Interviewer: What is the target here?

Designer: It is a YqgF/RNase H-like domain-containing protein from Galdieria, a red alga, and the sequence may be only one domain of it. The binder is a 67-residue minibinder. Everything I say about structure or outcome is a model's prediction, and no experiment has checked it.

Interviewer: These are the two sequences we start from.
Target: MPEFLGPSQIEKLLTRAVVTETFLGVDVGSSCVGLAIAQHGSKMAFPLSWFKRRKPQEDAKVVHNVLISNRIDVCVFGYPLTLSGGEGENCRNVALFVKGLLQNGAFLDTKVHSCLFWDERFSTQMAKRVVLRTKENLRDLRDPSKDEMKKEVDKYSAAFLLQTVLDRFP
Starting binder: DLLEEAYLILVEVLNSFAKAYALSADDDDDDDDKRRRLSEKRKRLIDDAEERWDRFMDAYERAERRQ

The two are predicted to dock like this:
């Protein structure tokens, strides 16, 4: 079972983690979960995938399969700040999601040793900028559906979140 | 700030759950009385963690409303 760490405890992770270990970034939205991956020593996060949230048991199975298939050692959960945005339920949403993962065996028999909660205030905005800039560079400037845009933003938000943690390592 | 303190409390509660669920990972070839005692201990730890979780969620909501 992993140890959960708050943002102020990142130094414990910096001391514990080995450069060959693999990190998963998790951006928990209200309806979708974005995933990103990095090998610690590469210092570069990549968008991995996304999935639509369903029941906690089903979500835990999806996460468990990702943890096993990618041999994940560390999870980074984005914790959206609500104070300036007025979205207090989003913070509870992340807490409830992670409790649901733990209760439904998502971490059982995995290599995950640590789960870090991390500040994602700016990762979503940066992901939106990248998605919009990519569209502007395409010859076909059709607007994606709201669902397609949200899914792309969620993947890149997870990557930017994870990148900010990687940048704290020497 | 208040969110960083909330994170520390949240992770403390989640670590309590993780500790409780680790007890349920023991092998089945042990003494039946030992297995029953571990199951009862695990249940008490989970019940205690659930109470702390509920207090945390209530306190978190109150802290958010003060802003």
């Amino acid at each position: 079972m992993p140890e959960f760490l708050g943002p102020s405890q990142i130094e414990k992770l910096l001391t514990r983690a080995v450069v060959t270990e693999t990190f998963l970034g998790v951006d928990v939205g209200s309806s979708c979960v974005g995933l990103a991956i990095a090998q610690h020593g590469s210092k570069m996060a990549f968008p991995l995938s996304w999935f639509k949230r369903r029941k906690p048991q089903e979500d835990a199975k999806v996460v468990h399969n990702v943890l096993i298939s990618n041999r994940i050692d560390v999870c980074v959960f984005g914790y959206p700040l609500t104070l300036s945005g007025g979205e207090g339920e989003n913070c509870r949403n992340v807490a409830l999601f992670v409790k649901g993962l733990l209760q439904n065996g998502a971490f059982l028999d995995t290599k995950v040793h640590s789960c870090l909660f991390w500040d994602e205030r700016f990762s979503t905005q940066m992901a939106k900028r990248v998605v919009l800039r990519t569209k502007e560079n395409l010859r076909d400037l059709r607007d994606p559906s709201k669902d397609e845009m949200k899914k792309e933003v969620d993947k890149y938000s997870a990557a930017f979140l994870l990148q900010t943690v990687l940048d704290r390592f020497p | 700030d208040l969110l960083e303190e909330a994170y520390l409390i949240l992770v403390e509660v989640l670590n309590s759950f993780a500790k409780a669920y680790a007890l349920s990972a023991d092998d089945d070839d042990d003494d039946d009385d030992k297995r029953r005692r571990l199951s009862e201990k695990r249940k008490r730890l989970i019940d205690d963690a659930e109470e702390r979780w509920d207090r945390f969620m209530d306190a978190y909501e109150r802290a958010e409303r003060r802003q």

Interviewer: Where on the target does the binder sit?

Designer: On a mostly greasy surface. The target's Phe4, Leu5, Tyr79 and Phe117 come from strands, Ala95, Val98 and Leu102 from a helix, and Pro7, Leu81 and Leu83 from loops. Two target helix residues, Arg92 and Lys99, add positive charge. The binder covers this with two helices: helix 1 includes its residues 3 to 22, and helix 2 its residues 50 to 64.

Interviewer: The first trial is V11L, in helix 1. Would this variant bind the target better or worse than the starting design?

Designer: Better, by prediction, so it becomes the best design so far. Val11 sits against the target's Phe4, Leu5 and Phe117. Leu11 keeps all three and also reaches Gly6. The likely reason is that a longer greasy side chain covers more of a greasy surface. Elsewhere, the binder's Tyr7 loses its hydrogen bond to the backbone of the target's Tyr79.

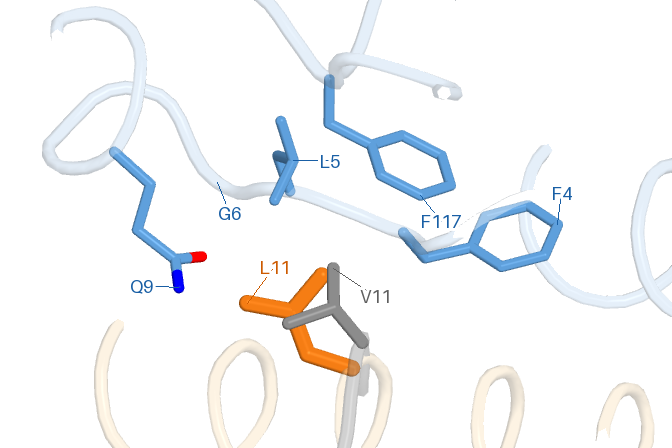
Close-up of V11L, with the old side chain in gray, the new one in orange and the target's residues, including Phe4, Leu5, Gly6 and Phe117, in blue. Each close-up shows one of several predicted models, with close polar atoms joined by dashes; only those that persist from model to model count as bonds in the text.

Interviewer: The next trial makes two replacements in helix 1, Y7M and L10W. Estimate whether they improve, impair or maintain binding.

Designer: They likely impair it, and by a large margin, so the V11L design stays the best so far. Before, Tyr7 touches the target's Gly6, Pro7, Tyr79 and Phe117, while Leu10 rests on Tyr79 and Ala95. Afterwards the model gives neither new side chain a placement it can trust, so the contacts can't explain the drop. Nor can the two replacements be told apart.

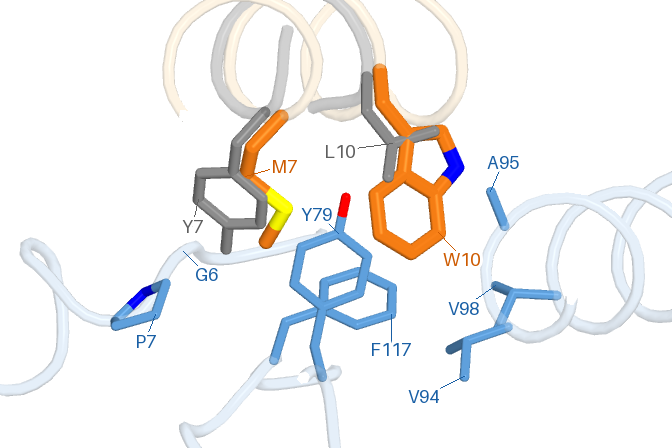
Close-up of Y7M and L10W, with the target's Gly6, Pro7, Tyr79, Ala95 and Phe117 among the residues drawn.

Interviewer: Consider L3E, near the start of helix 1. Does it raise, lower or preserve binding to the target?

Designer: It is predicted to lower it, and the best design so far is unchanged. Leu3 lies against the target's Leu83. Glu3 still touches Leu83, and Thr82 as well, but a charged side chain probably suits a leucine poorly. The binder's Glu64 and Gln67 also lose their contact with Leu83, though its Glu50 gains a hydrogen bond to the target's Gln103.

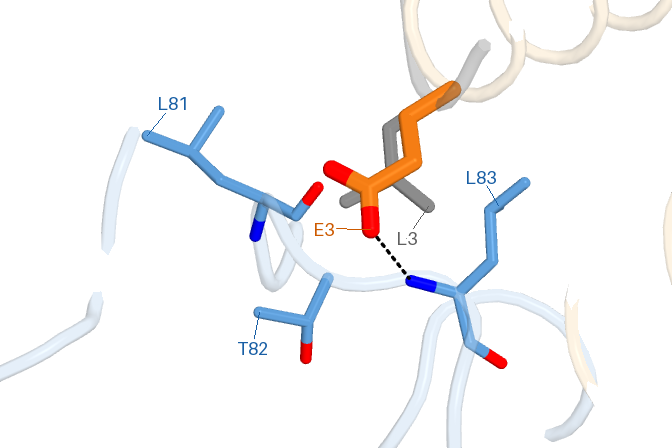
Close-up of L3E beside the target's Leu81, Thr82 and Leu83.

Interviewer: Y7F changes a helix 1 residue by removing one hydroxyl. Is the variant a better or worse binder than the best design so far?

Designer: Better, the model predicts, and Phe7 is carried forward. Tyr7 contacts the target's Gly6, Pro7, Tyr79 and Phe117, and Phe7 keeps all four while adding Leu81. Tyr7 has no hydrogen bond left to lose here, so a plain aromatic ring probably fits these mostly greasy neighbors better. In helix 2, the binder's Glu50 now hydrogen-bonds to the target's Gln103, and Tyr60 to the backbone of Gly88 and Glu89.

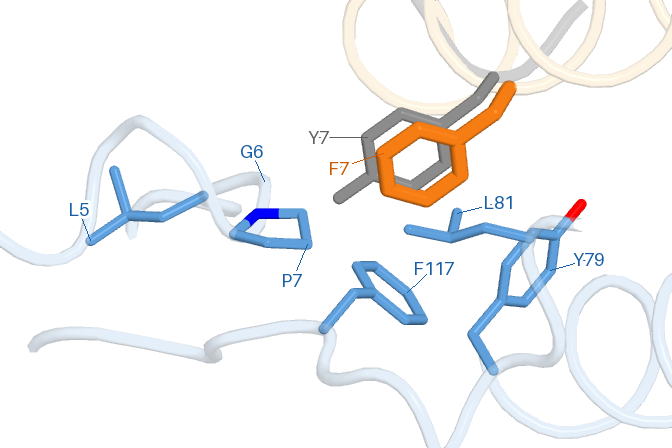
Close-up of Y7F with the target's Gly6, Pro7, Tyr79, Leu81 and Phe117 among the residues drawn.

Interviewer: Now F17Y in helix 1, together with A25Q in the loop after it. Do they improve, impair or maintain binding?

Designer: They likely impair it, so neither is kept. Tyr17 holds the same contact with the target's Lys99 that Phe17 has. Ala25 has no lasting contact, whereas Gln25 touches the target's Met1 and Leu108. Against that gain, the helix 2 hydrogen bonds from Glu50 and Tyr60 disappear. Their loss may matter, but the trial doesn't show which replacement is responsible.

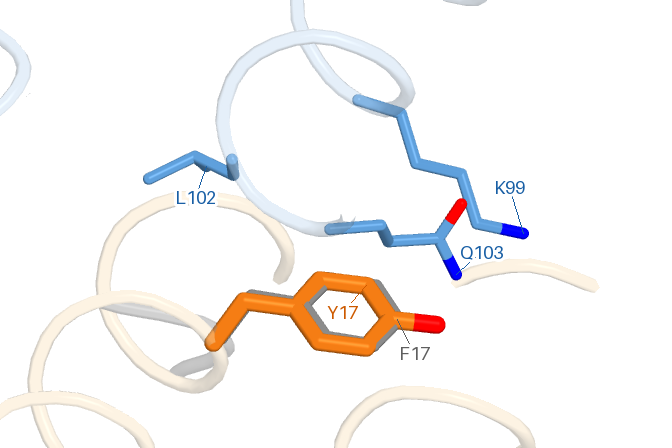
Close-up of F17Y with the target's Lys99, Leu102 and Gln103.

Interviewer: Consider Y21A, toward the end of helix 1. Does it raise, lower or preserve binding?

Designer: The prediction is that it lowers it, and Tyr21 stays. The tyrosine covers the target's Leu102 and Gln103. Ala21 reaches neither and touches Met1 instead. The simplest inference is size: alanine is too small to fill the space the ring occupied.

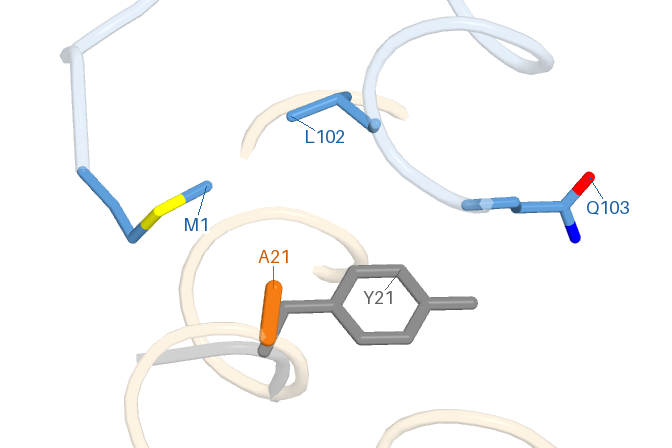
Close-up of Y21A with the target's Met1, Leu102 and Gln103.

Interviewer: E50Q, in helix 2, swaps a charged side chain for a neutral one of similar size. Better or worse than the best design so far?

Designer: Worse, by prediction, so Glu50 remains. It forms a salt bridge with the target's Lys99 and a hydrogen bond to Gln103. Gln50 keeps only a faint contact with Lys99. Losing the negative charge opposite a lysine probably accounts for much of this.

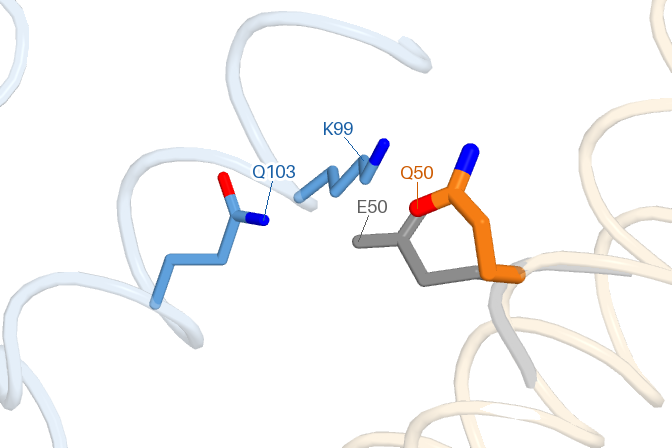
Close-up of E50Q with the target's Lys99 and Gln103.

Interviewer: What about E50H at the same position? Does it improve, impair or maintain binding?

Designer: It likely impairs it, this time by a large margin, and the best design so far still carries Glu50. His50 only grazes the target's Lys99 and Gln103, with no salt bridge or hydrogen bond. Again, the missing negative charge is the likely reason. The binder's Phe7 also loses its contact with the target's Leu81.

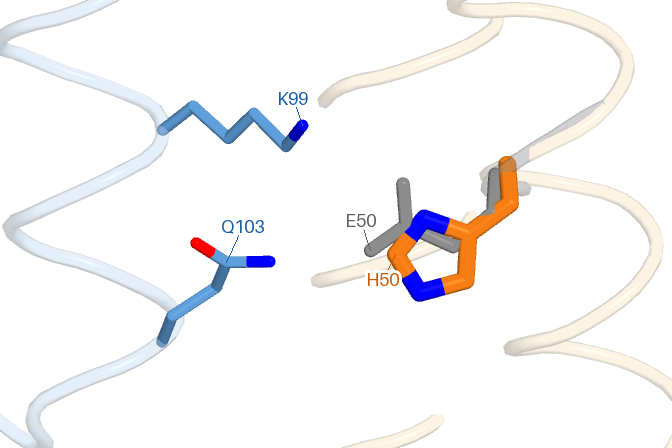
Close-up of E50H with the target's Lys99 and Gln103.

Interviewer: Consider A63I, near the end of helix 2. Does it raise, lower or preserve binding to the target?

Designer: It is expected to lower it, so Ala63 stays. Ala63 makes only a marginal contact with the target's Leu83, and Ile63 makes no lasting one. The binder's Gln67 also comes away from Leu83. These small changes don't really explain the result.

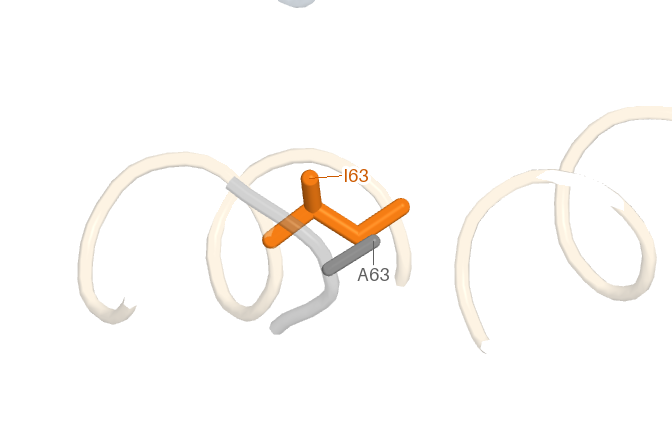
Close-up of A63I, where no target residue is close enough to be drawn.

Interviewer: Back to position 50 with E50K. Would it bind better or worse than the best design so far?

Designer: Much worse, according to the model, and Glu50 is retained. Its salt bridge and hydrogen bond both vanish, and Lys50 finds no stable partner on the target. Two positive charges, the binder's Lys50 and the target's Lys99, would be expected to repel each other.

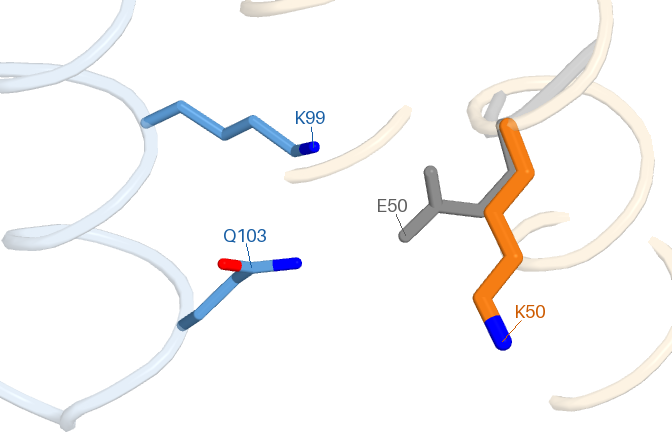
Close-up of E50K with the target's Lys99 and Gln103.

Interviewer: L3V returns to position 3 in helix 1. Does it improve, impair or maintain binding?

Designer: It likely maintains binding, and with no gain the best design so far keeps Leu3. Leu3 now touches the target's Leu81, Thr82, Leu83 and Cys91, while Val3 holds on to Leu83 alone. The contact list would suggest a loss, yet the prediction is about level. Perhaps a greasy side chain on Leu83 is enough here.

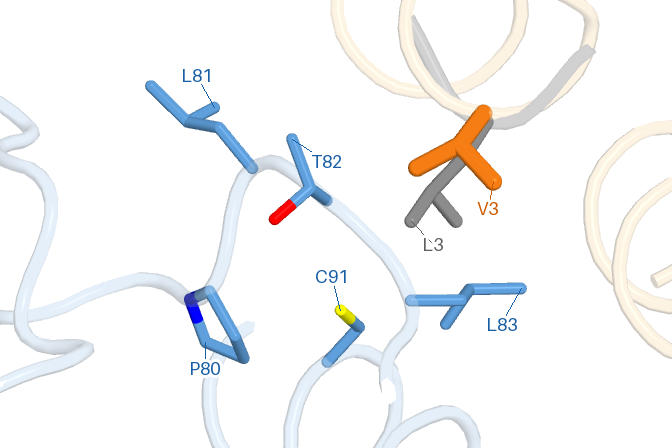
Close-up of L3V with the target's Leu81, Thr82, Leu83 and Cys91 among the residues drawn.

Interviewer: Consider M57E and Y60L, made together in helix 2. Do they raise, lower or preserve binding?

Designer: Together they are predicted to raise it, and both are carried forward. Met57 lies on the target's Arg92, which Glu57 only brushes. Tyr60 touches Gly88, Cys91 and Arg92 and hydrogen-bonds to the backbone of Gly88 and Glu89. Leu60 gives up those bonds but keeps all three contacts, and the binder's Glu64 now meets Gly88. A negative charge near Arg92 may help, but the trial can't divide the credit.

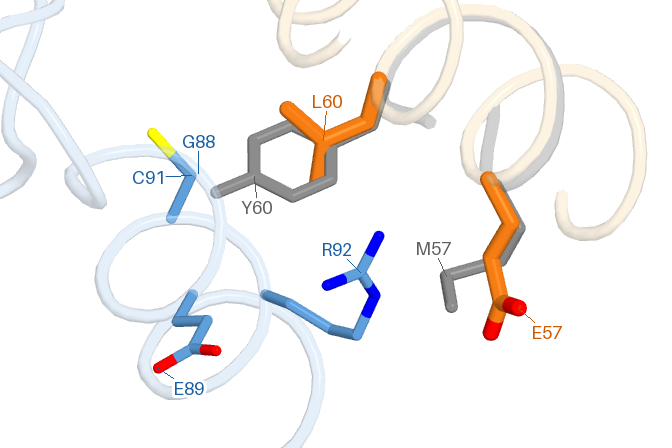
Close-up of M57E and Y60L with the target's Gly88, Glu89, Cys91 and Arg92.

Interviewer: F56N replaces an aromatic residue in helix 2. Better or worse than the best design so far?

Designer: Far worse, the model predicts, so Phe56 stays. Phe56 covers the target's Ala95, and Asn56 has no lasting contact. A small polar side chain is probably a poor substitute on that greasy spot. The binder's Phe7 also loses the target's Gly6, Pro7 and Leu81, a loss that a new salt bridge from Glu57 to Arg92 doesn't offset.

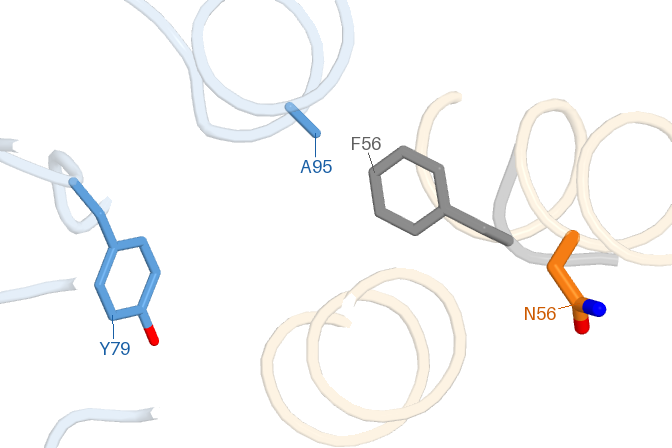
Close-up of F56N with the target's Tyr79 and Ala95.

Interviewer: The next pair is F7Y in helix 1 and L60D in helix 2. Do they improve, impair or maintain binding?

Designer: They likely impair it badly, and neither is kept. Tyr7 loses Phe7's contact with the target's Leu81. Asp60 gives up Gly88 and Cys91 and has only a slight touch on Arg92. The binder's Glu64 loses its salt bridge with Arg92 too, although Glu57 gains one. Trading a greasy side chain for a charged one at position 60 could be costly, but the two replacements aren't separated.

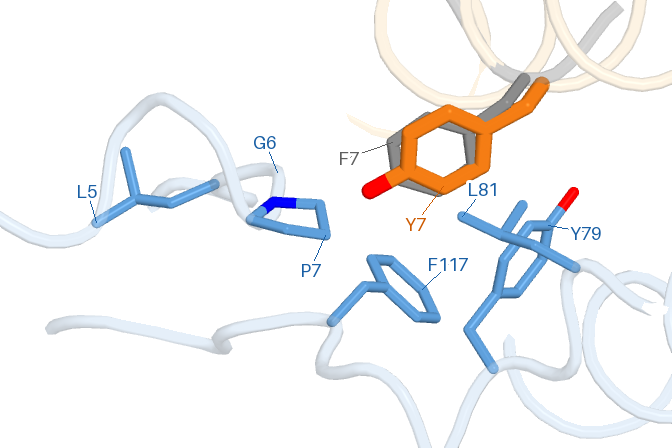
Close-up of F7Y with the target's Gly6, Pro7, Tyr79, Leu81 and Phe117 among the residues drawn.

Interviewer: Consider F56M with E64W, both in helix 2. Do they raise, lower or preserve binding?

Designer: The prediction is a large drop, so the best design so far is unchanged. Met56 loses Phe56's contact with the target's Ala95. Trp64 still covers Gly88, but it can't form the salt bridge that Glu64 makes with Arg92, because it carries no charge. Either loss could contribute, and this trial can't weigh them.

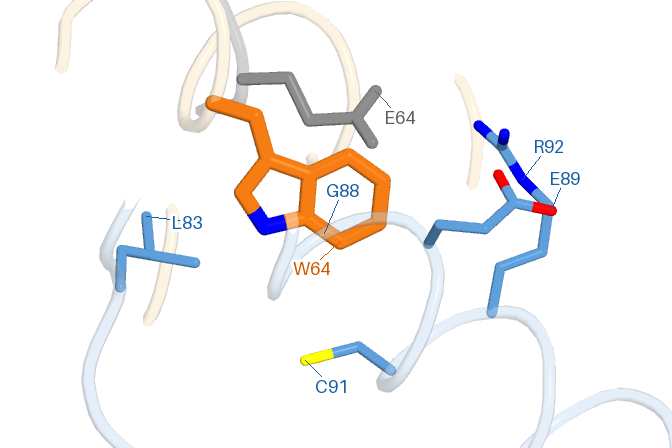
Close-up of E64W with the target's Leu83, Gly88, Glu89, Cys91 and Arg92.

Interviewer: A18S puts a small polar side chain in helix 1. Is it better or worse than the best design so far?

Designer: Neither; the model puts them about level, and Ala18 is kept. Ala18 has only loose contacts with the target's Met1, Pro2, Phe4 and Leu102. Ser18 hydrogen-bonds to the backbone of Pro2 and sits against Phe4. Meanwhile the binder's Gln67 loses its hydrogen bond to the backbone of the target's Gly85, which may cancel the gain.

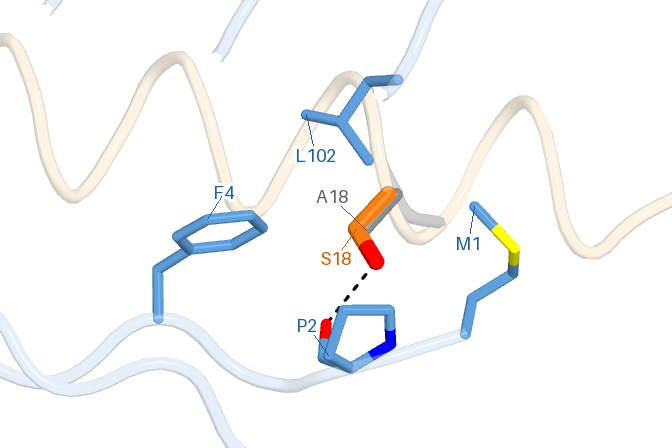
Close-up of A18S with the target's Met1, Pro2, Phe4 and Leu102.

Interviewer: L14Y is in the middle of helix 1. Does it improve, impair or maintain binding?

Designer: It likely maintains it, so Leu14 stays. Both side chains cover the target's Phe4, Val98, Lys99, Leu102 and Phe117. Tyr14 adds a hydrogen bond to the backbone of Ala95, while the binder's Leu11 loses Gly6. The shared contacts probably explain the similar result.

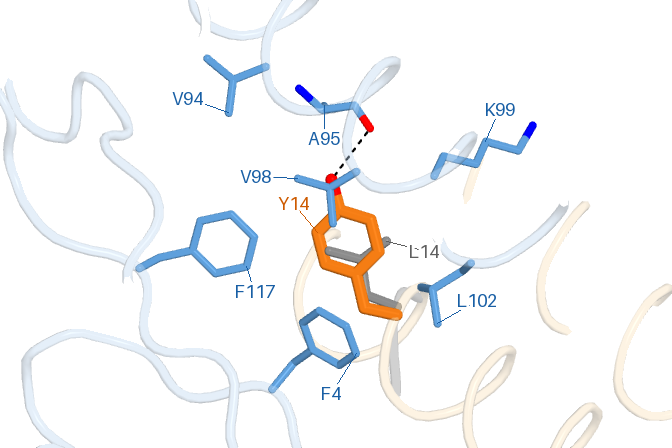
Close-up of L14Y with the target's Phe4, Ala95, Val98, Lys99, Leu102 and Phe117 among the residues drawn.

Interviewer: Consider Q67S, at the binder's last residue. Does it raise, lower or preserve binding?

Designer: It is predicted to preserve it, and Gln67 remains. Gln67 hydrogen-bonds to the backbone of the target's Gly85, and the shorter Ser67 has no lasting contact. That bond seems to count for little, or the new salt bridge between the binder's Glu57 and the target's Arg92 makes up for it.

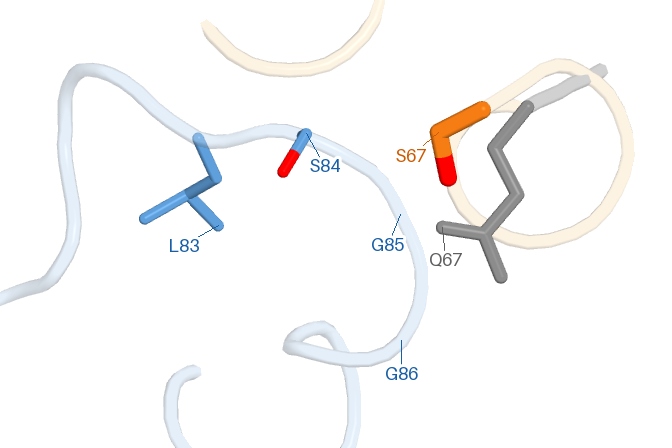
Close-up of Q67S with the target's Leu83, Ser84, Gly85 and Gly86.

Interviewer: F56Q tests position 56 in helix 2 again. Better or worse than the best design so far?

Designer: Far worse, by prediction, and Phe56 is retained. Gln56 has only a trace of the contact that Phe56 makes with the target's Ala95. As with asparagine, a polar side chain seems to be a poor match for this spot.

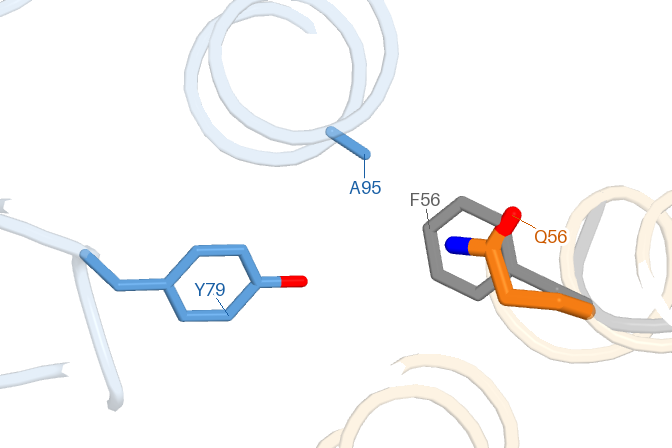
Close-up of F56Q with the target's Tyr79 and Ala95.

Interviewer: Which design comes out on top?

Designer: The one carrying V11L, Y7F, M57E and Y60L. It is predicted to bind far better than the starting design, and its modelled interface is confident.
Final binder: DLLEEAFLILLEVLNSFAKAYALSADDDDDDDDKRRRLSEKRKRLIDDAEERWDRFEDALERAERRQ

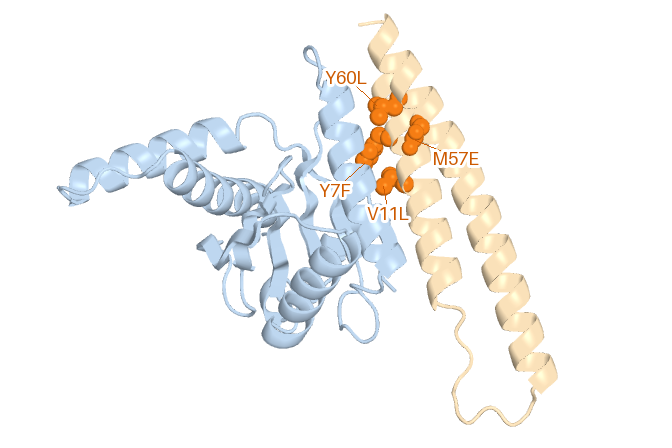
The whole final complex, with the target in pale blue, the binder in pale orange and the side chains that differ from the start as orange spheres.

Interviewer: What does this target want from a binder?

Designer: The predictions favor a greasy helix 1. Position 11 prefers leucine to valine, and position 7 prefers phenylalanine to tyrosine. Position 3 accepts leucine or valine but not glutamate, and position 14 accepts leucine or tyrosine. Position 21 needs more bulk than alanine, and tyrosine serves well there.

In helix 2, position 50 wants glutamate to face the target's Lys99: glutamine, histidine and lysine all do worse. Position 56 wants phenylalanine over the target's Ala95. Asparagine and glutamine are both far worse there, while methionine was tried only alongside E64W.

Interviewer: And where is the advice less certain?

Designer: Around the target's Arg92. Glu57 and Leu60 help as a pair, but their separate shares are unknown. Asp60 and Trp64 each appear only in pairs that do far worse, so caution is sensible. The same goes for Met7 and Trp10. Positions 18 and 67 tolerate serine, so they look like poor places to seek large gains. Isoleucine at position 63 is best avoided, though the contacts don't say why.

In short, the predictions favor greasy side chains on the greasy surface and negative charge facing Lys99. They warn against polar or charged side chains where the binder meets the target's Ala95 and Leu83.